# Tuning a minibinder against a bacterial TIR domain protein

The target is a bacterial TIR domain-containing protein.

Target sequence: MAYRSRVYACFDGDSDIRYYYLMKAWKQSDYTSFTFSDAHDLNYAFDSSQRESILAQLRTRFDSSKTFVILIGDRTRLLRKFVPWEIDQAISRKLPIICVNLSNLREMDSQRCPDKLKVALAIHIPFGQKILEYALDNWPASAESHRKAGQTGPFHFKPEVYTRLGL

Starting binder: QRPELRPLTPRQQQILARFRAEMERIRANYQARVARGEMDPATVARKMAFYESAIDLMARYMQTPGGLDALLRELQ

Predicted complex (target, then binder):
């Protein structure tokens, strides 16, 4: 089930690492059921002469991933080394895509979101444990249905979802 | 902002120790690159400060029940 599915986490490894660590702490301290495929661990050894070796390791992580989660920070759309490739992989592999707005917007963040994700079949949520767990539990099935119907573009949860979560 | 922090539980201490060990492996990799002249020490210091800050914030979160909203406001 989605609760045990590996999650590929994509983010700015410098400025957004603290949000990623908060997400990992939710997993550890709250006994959450999701597991991240951690692209950042591979990237800490990055240097430009090893790009193809790093990409091979990222492909292996994608092979075991069921969901793609990207943190949308103020610099995410400016990253040119790996993030564009990771977005392309998530789309080409037809993974469910969850965009997490570090601006805390409940809808697609038109100022921060990378261009490819503005029109992609993706759900956009604010940063928070309850809403991310809800998205991990519910978005994969909905994304599959929308994809089979030929639908694309940004998706958002209705306000009633947030109300039920106490948000 | 929170005046009183819970002591870390043994499990939380283990989790933090795991993240600190990961951070030290990252530091060792960067230091090896400095020794080869591929990276300067100031750049390593800046990158490691992000990891240190992230681990410190995670520890504060673990010790502050219901403090996530306050932490998110600090990060905004």
């Amino acid at each position: 089930m989605a609760y045990r599915s590996r999650v590929y986490a994509c983010f700015d490894g410098d400025s957004d690492i603290r949000y990623y660590y908060l997400m990992k702490a939710w997993k550890q301290s709250d006994y959450t059921s999701f597991t991240f495929s951690d692209a950042h661990d591979l990237n800490y050894a990055f240097d430009s002469s090893q790009r193809e070796s790093i990409l091979a390791q990222l492909r292996t992580r994608f092979d075991s991933s069921k969901t793609f989660v990207i943190l949308i920070g103020d610099r995410t759309r400016l990253l040119r080394k790996f993030v564009p490739w990771e977005i392309d992989q998530a789309i080409s592999r037809k993974l469910p895509i969850i965009c997490v707005n570090l601006s805390n917007l409940r809808e697609m963040d038109s100022q921060r979101c990378p261009d490819k994700l503005k029109v992609a079949l993706a759900i956009h949520i604010p940063f928070g444990q309850k809403i991310l767990e809800y998205a991990l539990d519910n978005w994969p099935a909905s994304a599959e249905s929308h994809r089979k119907a030929g639908q694309t573009g940004p998706f958002h949860f209705k306000p009633e979802v947030y109300t039920r979560l106490g948000l | 902002q929170r005046p009183e922090l819970r002591p870390l539980t043994p499990r939380q201490q283990q989790i933090l120790a795991r993240f600190r060990a990961e951070m030290e492996r990252i530091r060792a990799n960067y230091q090896a690159r400095v020794a080869r002249g591929e990276m300067d020490p100031a750049t390593v210091a800046r990158k490691m400060a992000f990891y240190e800050s992230a681990i410190d914030l995670m520890a504060r979160y673990m010790q502050t029940p219901g403090g996530l909203d306050a932490l998110l406001r600090e990060l905004q």

All structures and outcomes here are computed, not measured, so real binding may differ.

## Design 1: M62I

The starting binder has no reliably modelled position on the target, so its Met62, in helix 2, has no assignable partners. Following M62I, the binder is predicted to bind more weakly. Branched isoleucine may suit a helix less well than methionine.

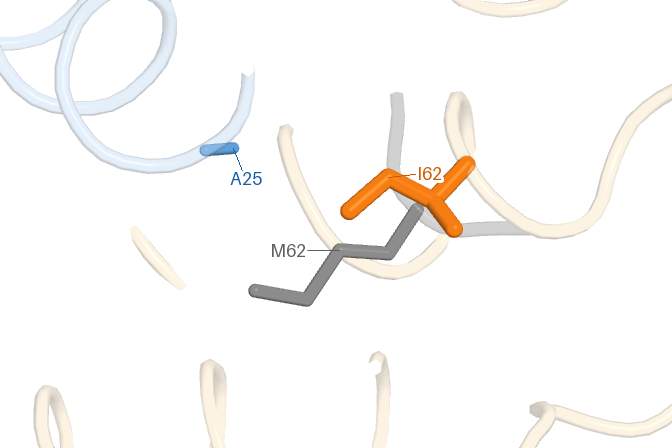
M62I with target Ala25; the old side chain is gray, the new one orange and target residues blue. Each close-up shows one of several predicted models, with close polar atoms joined by dashes; the text goes by what most predictions agree on, which may be fewer bonds.

## Design 2: Y51D

Binder Tyr51, in helix 2 and also without known partners, becomes aspartate. As long as Y51D is included, the binder is expected to underperform the running best, still the starting sequence. Placement stays uncertain, but trading a ring for a small charge may remove useful packing surface.

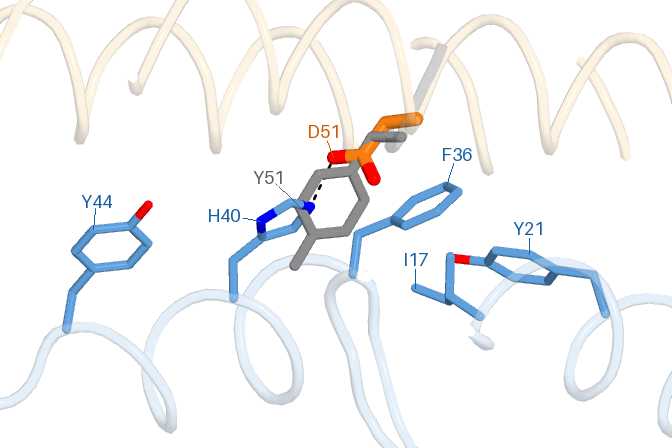
Y51D with target Ile17, Tyr21 and His40.

## Design 3: F19K and M58F

Binder Phe19 in helix 1 becomes lysine and Met58 in helix 2 becomes phenylalanine, neither having defined contacts. The variant is one to drop, with worse predicted binding. No clear pose emerges, and neither mutation can be blamed alone.

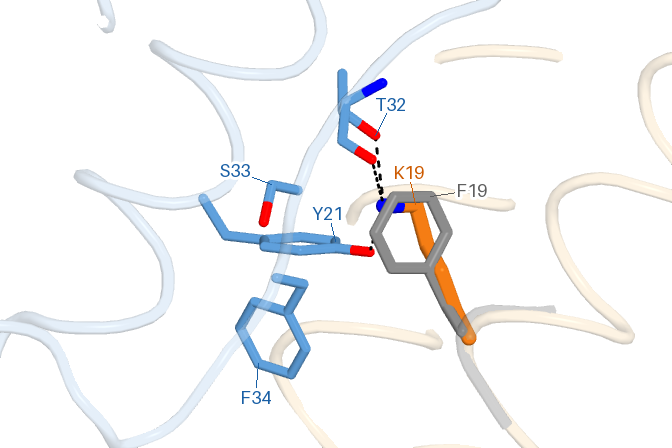
F19K with target Tyr21 and Phe34, the old binder overlaid on the new pose.

## Design 4: R18K

Binder Arg18 in helix 1, its partners unknown, becomes lysine. Owing to R18K, the modelled complex weakens. The positive charge is preserved, and there are no dependable contacts to explain the loss.

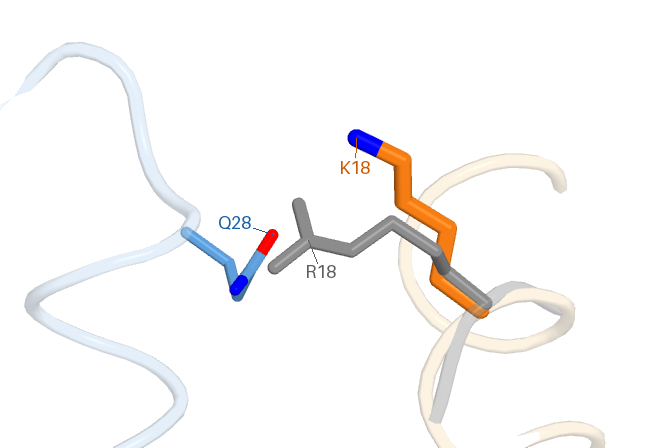
R18K with target Gln28, the old binder overlaid on the new pose.

## Design 5: Q76G

Gln76, in the binder's terminal loop and with no established contact, loses its side chain. Following Q76G, predicted binding is weaker. The binder's position remains unresolved, as does the cause.

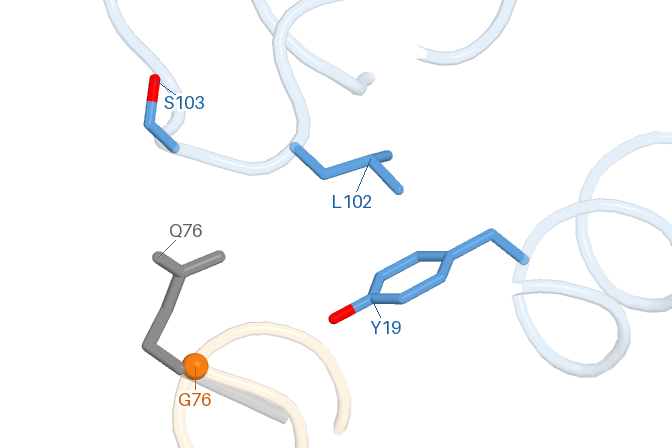
Q76G with target Tyr19, Leu102 and Ser103.

## Design 6: E22A and L57T

Binder Glu22 in helix 1 and Leu57 in helix 2, both without assigned partners, get smaller. With this pair included, the binder is expected to trail the running best. The pose is still uncertain, though threonine's lower helix preference could contribute.

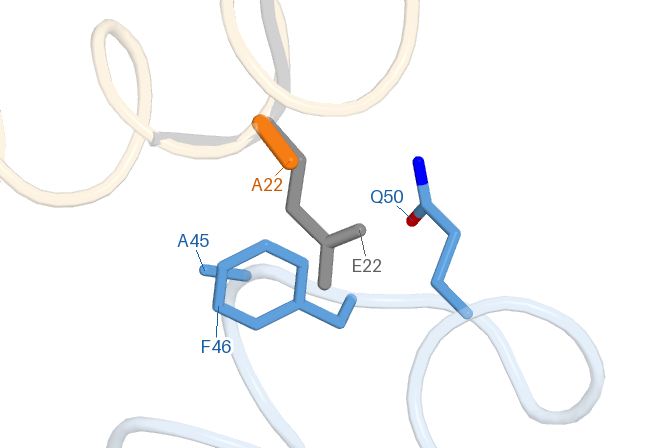
E22A with target Ala45, Phe46 and Gln50, the old binder overlaid on the new pose.

## Design 7: F50W and A54L

Binder Phe50 and Ala54, a turn apart in helix 2 and without defined contacts, both grow. This variant is a drop, computed to bind worse. The added bulk may be hard to accommodate, but no trustworthy pose confirms that.

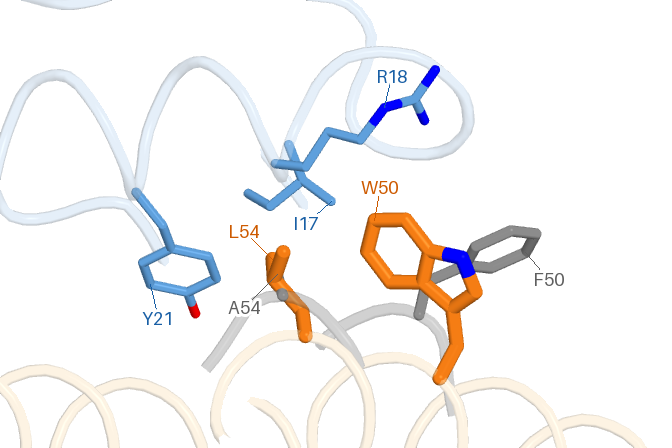
F50W and A54L with target Ile17, Arg18 and Tyr21, the old binder overlaid on the new pose.

## Design 8: Y61F and L71F

Binder Tyr61 in helix 2 and Leu71 in helix 3, neither with known partners, both become phenylalanine. Owing to this pair, the predicted complex strengthens greatly, and it becomes the running best.

The binder now has a well-defined position. Its Phe61 rests against target Leu22, Ala25 and Trp26, and its Phe71 also meets target Leu22. Removing a hydroxyl that is costly to bury and adding a broad ring plausibly suit this hydrophobic patch, though their separate contributions are unknown.

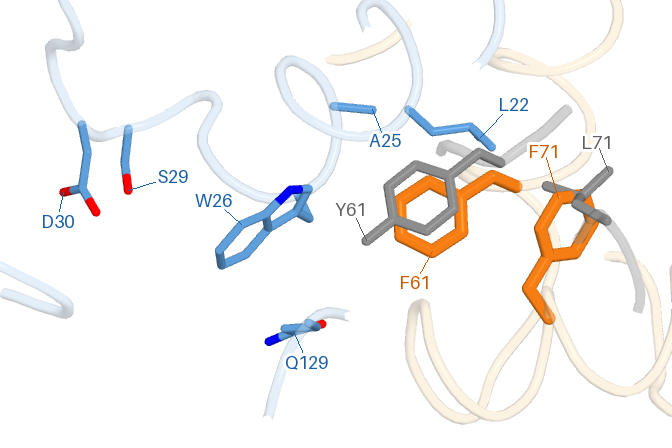
Y61F and L71F with target Leu22, Ala25 and Trp26.

## Design 9: N29H

Binder Asn29 in helix 1, which makes no consistent target contact, becomes histidine. Following N29H, the binder is predicted to bind about as strongly as before, so the mutation is not kept. The histidine lies against target Tyr44 and Ala45 and hydrogen-bonds to the Tyr44 backbone. Those gains may merely repay the cost of displacing water.

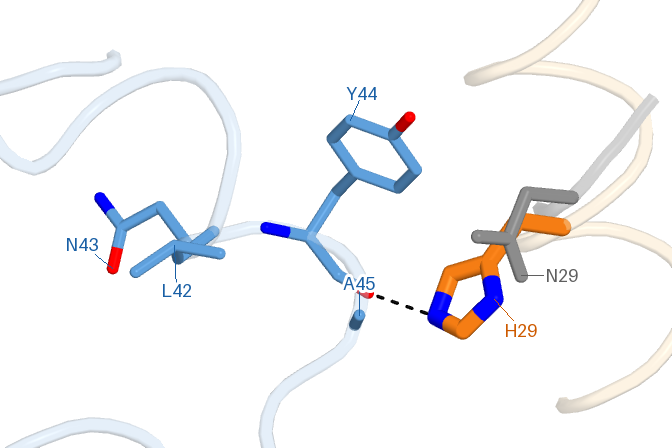
N29H with target Asn43, Tyr44 and Ala45.

## Design 10: F19M and Y30R

In binder helix 1, Phe19 leans on target Tyr21 and Lys24, while Tyr30 has no stable partner. As long as F19M and Y30R are included, the binder is expected to underperform the running best.

The methionine keeps only target Tyr21, and the arginine just grazes target Asn43. Elsewhere, binder Met58 and Met62 gain contacts with target Lys24 and Ala25, respectively. However, binder Arg33 loses its hydrogen bond to target Tyr44, and binder Ala54 leaves target Ile17. The losses apparently outweigh the gains.

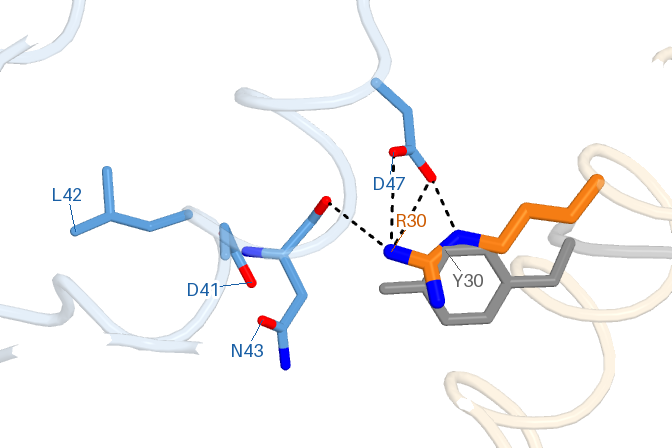
Y30R with target Asp41, Asn43 and Asp47.

## Design 11: M58Y

Binder Met58, nestled against target Tyr21 and Ala25, becomes tyrosine. The M58Y variant is one to discard, with far worse predicted binding. The binder can no longer be placed reliably. A rigid ring with a polar tip probably fits poorly where flexible methionine can adapt.

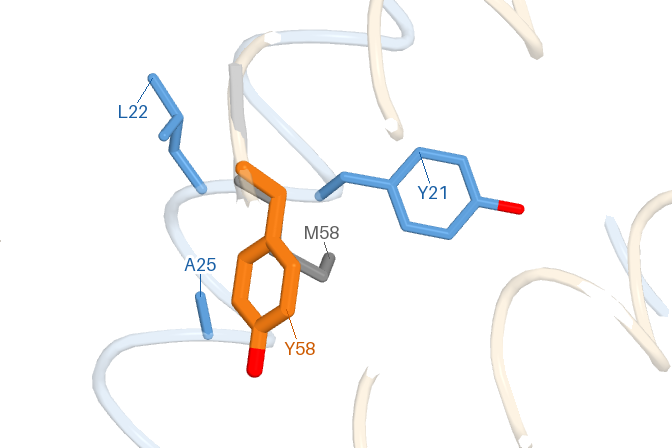
M58Y with target Tyr21, Leu22 and Ala25.

## Design 12: F71M and Q76H

Binder Phe71 covers target Leu22, while binder Gln76 only brushes target Asn104. Owing to F71M and Q76H, the modelled complex weakens sharply and loses its defined pose. Removing the ring from the hydrophobic patch seems the likelier cause, although it is not tested alone.

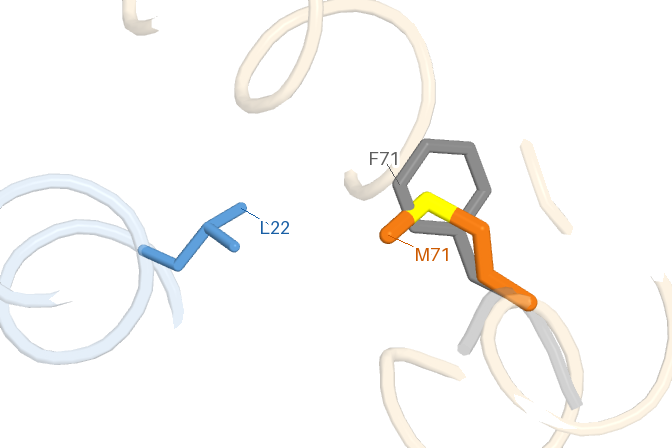
F71M with target Leu22.

## Design 13: R33W and K47N

Binder Arg33 in helix 1 hydrogen-bonds to the backbone of target Tyr44, and binder Lys47 in helix 2 forms a salt bridge with target Asp14. Following R33W and K47N, predicted binding is far weaker, with no dependable pose. Tryptophan lacks arginine's flexible reach and asparagine lacks lysine's charge, so both polar links may be lost.

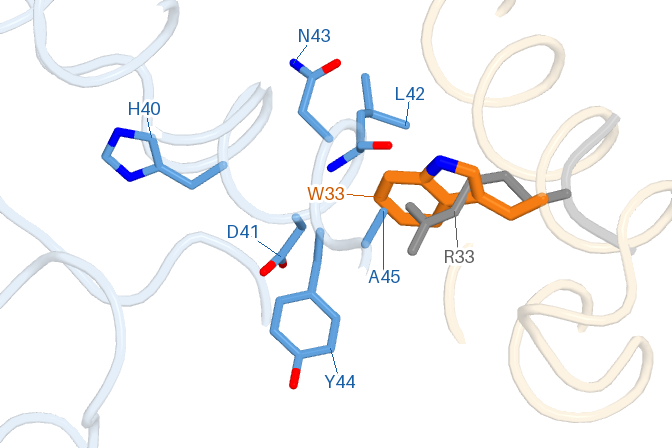
R33W with target Asn43, Tyr44 and Ala45, the variant overlaid on the earlier pose.

## Design 14: S53E

Binder Ser53 in helix 2, without a lasting target contact, becomes glutamate. As long as S53E is included, the binder is expected to outbind the running best, so the mutation is carried forward with Y61F and L71F. The longer side chain lies against target Arg18. Their opposite charges may help, as may glutamate's greater helix preference, though no salt bridge is modelled.

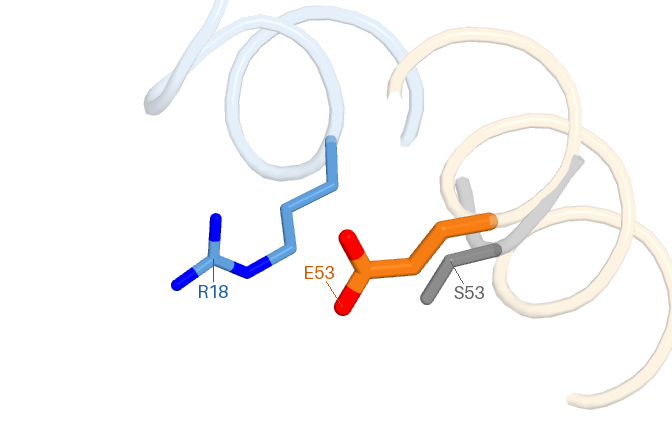
S53E with target Arg18.

## Design 15: E22I and F50R

Binder Glu22 has no regular partner, while binder Phe50 sits on target loop residues Asp14 and Ser15. The E22I and F50R variant is a drop, computed to bind far worse.

The isoleucine reaches target Phe46, and the arginine forms a salt bridge and a backbone hydrogen bond with target Asp14. But the binder shifts. Although its Ile26 gains target Ala45, its Tyr30, Tyr51 and Leu57 part from target Tyr44, Tyr21 and Leu22, respectively. Attractive local contacts seem to come at the expense of the wider fit.

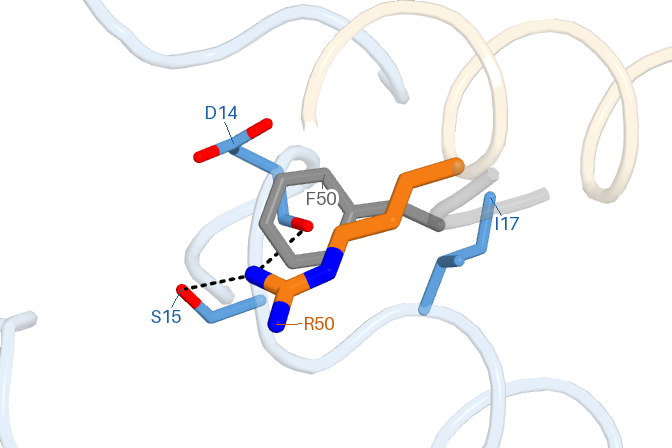
F50R with target Asp14, Ser15 and Ile17.

## Design 16: R33N and Y51F

Binder Arg33 holds the backbone of target Tyr44. Binder Tyr51 fits against target Ile17, Tyr21 and His40, hydrogen-bonding to the histidine. Owing to R33N and Y51F, the predicted complex weakens.

The short asparagine only skims target Ala45, and the phenylalanine keeps target Ile17 and Tyr21 but loses His40. Either missing hydrogen bond could account for the decline.

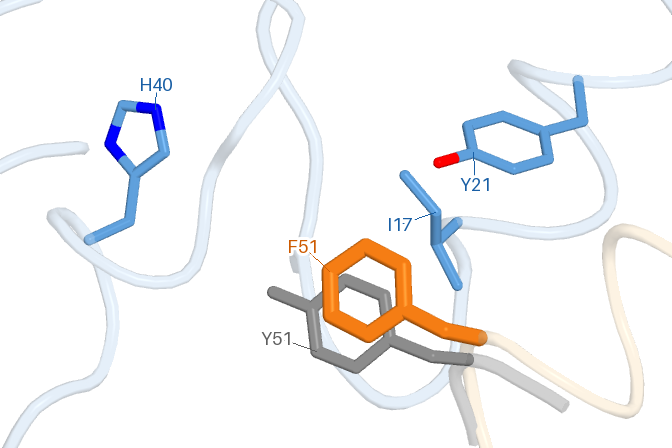
Y51F with target Ile17, Tyr21 and His40.

## Design 17: D69G

Binder Asp69 in helix 3 touches target Gln129 and hydrogen-bonds to the backbone of target Gln129 and Lys130. Following D69G, the binder is predicted to bind far more weakly, and its position becomes uncertain. Glycine has no carboxylate to accept those bonds and may also loosen the helix.

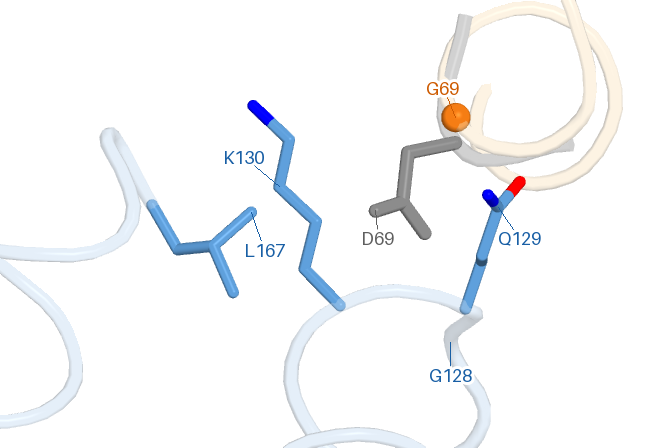
D69G with target Gly128, Gln129 and Lys130, the variant overlaid on the earlier pose.

## Design 18: F50V and L68H

Binder Phe50 contacts target Asp14 and Ser15. Binder Leu68, in helix 3, tucks among target Leu22, Trp26, Phe127 and Gln129, with a backbone hydrogen bond to the last. With F50V and L68H included, the binder is expected to fall far behind the running best. No reliable pose remains. Valine may be too short to cover the loop, and histidine too polar for a largely hydrophobic site.

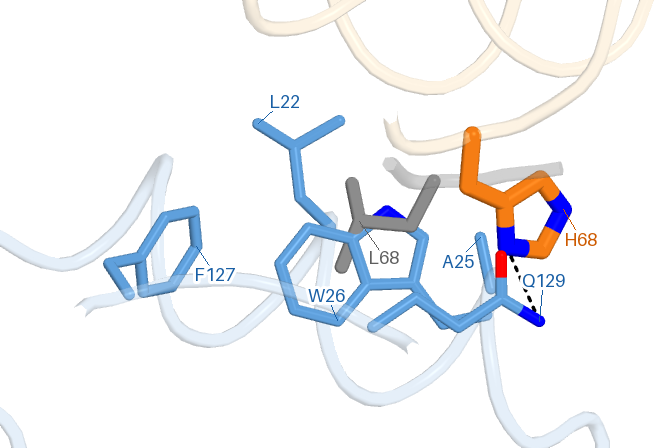
L68H with target Leu22, Trp26, Phe127 and Gln129.

## What this target wants

The overall best is design 14, which carries S53E, Y61F and L71F and is predicted to bind far better than the start.

Final binder: QRPELRPLTPRQQQILARFRAEMERIRANYQARVARGEMDPATVARKMAFYEEAIDLMARFMQTPGGLDAFLRELQ

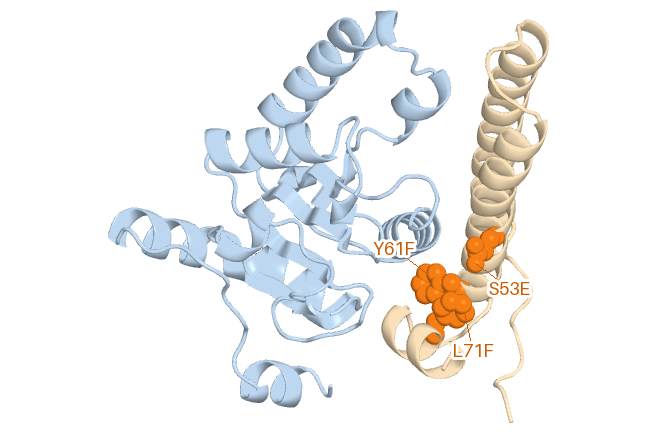
The final complex, with the target pale blue, the binder pale orange and side chains changed from the start as orange spheres.

The predictions favor a hydrophobic center over target Tyr21, Leu22, Ala25, Trp26 and Phe127. On the binder, that means phenylalanines at 61 and 71, flexible Met58 and nonpolar Leu68, supported by Phe19, Ile55, Leu57 and Leu72. Small binder Ala54 fits against target Ile17, Arg18 and Tyr21, while the ring of binder Phe50 covers target Asp14 and Ser15.

Around this center, they favor well-placed polar groups. Binder Asp69 and Arg33 bond to the target backbone, binder Tyr51 offers its hydroxyl to target His40, and binder Lys47 and Glu53 meet oppositely charged target Asp14 and Arg18.

They disfavor tyrosine at binder position 58 and glycine at 69. Less certainly, since the evidence comes from paired mutations, they also disfavor removing the binder's rings at 19, 50 or 71, making 68 polar, shortening 33 or 47, and gaining new contacts at the price of shifting the whole binder.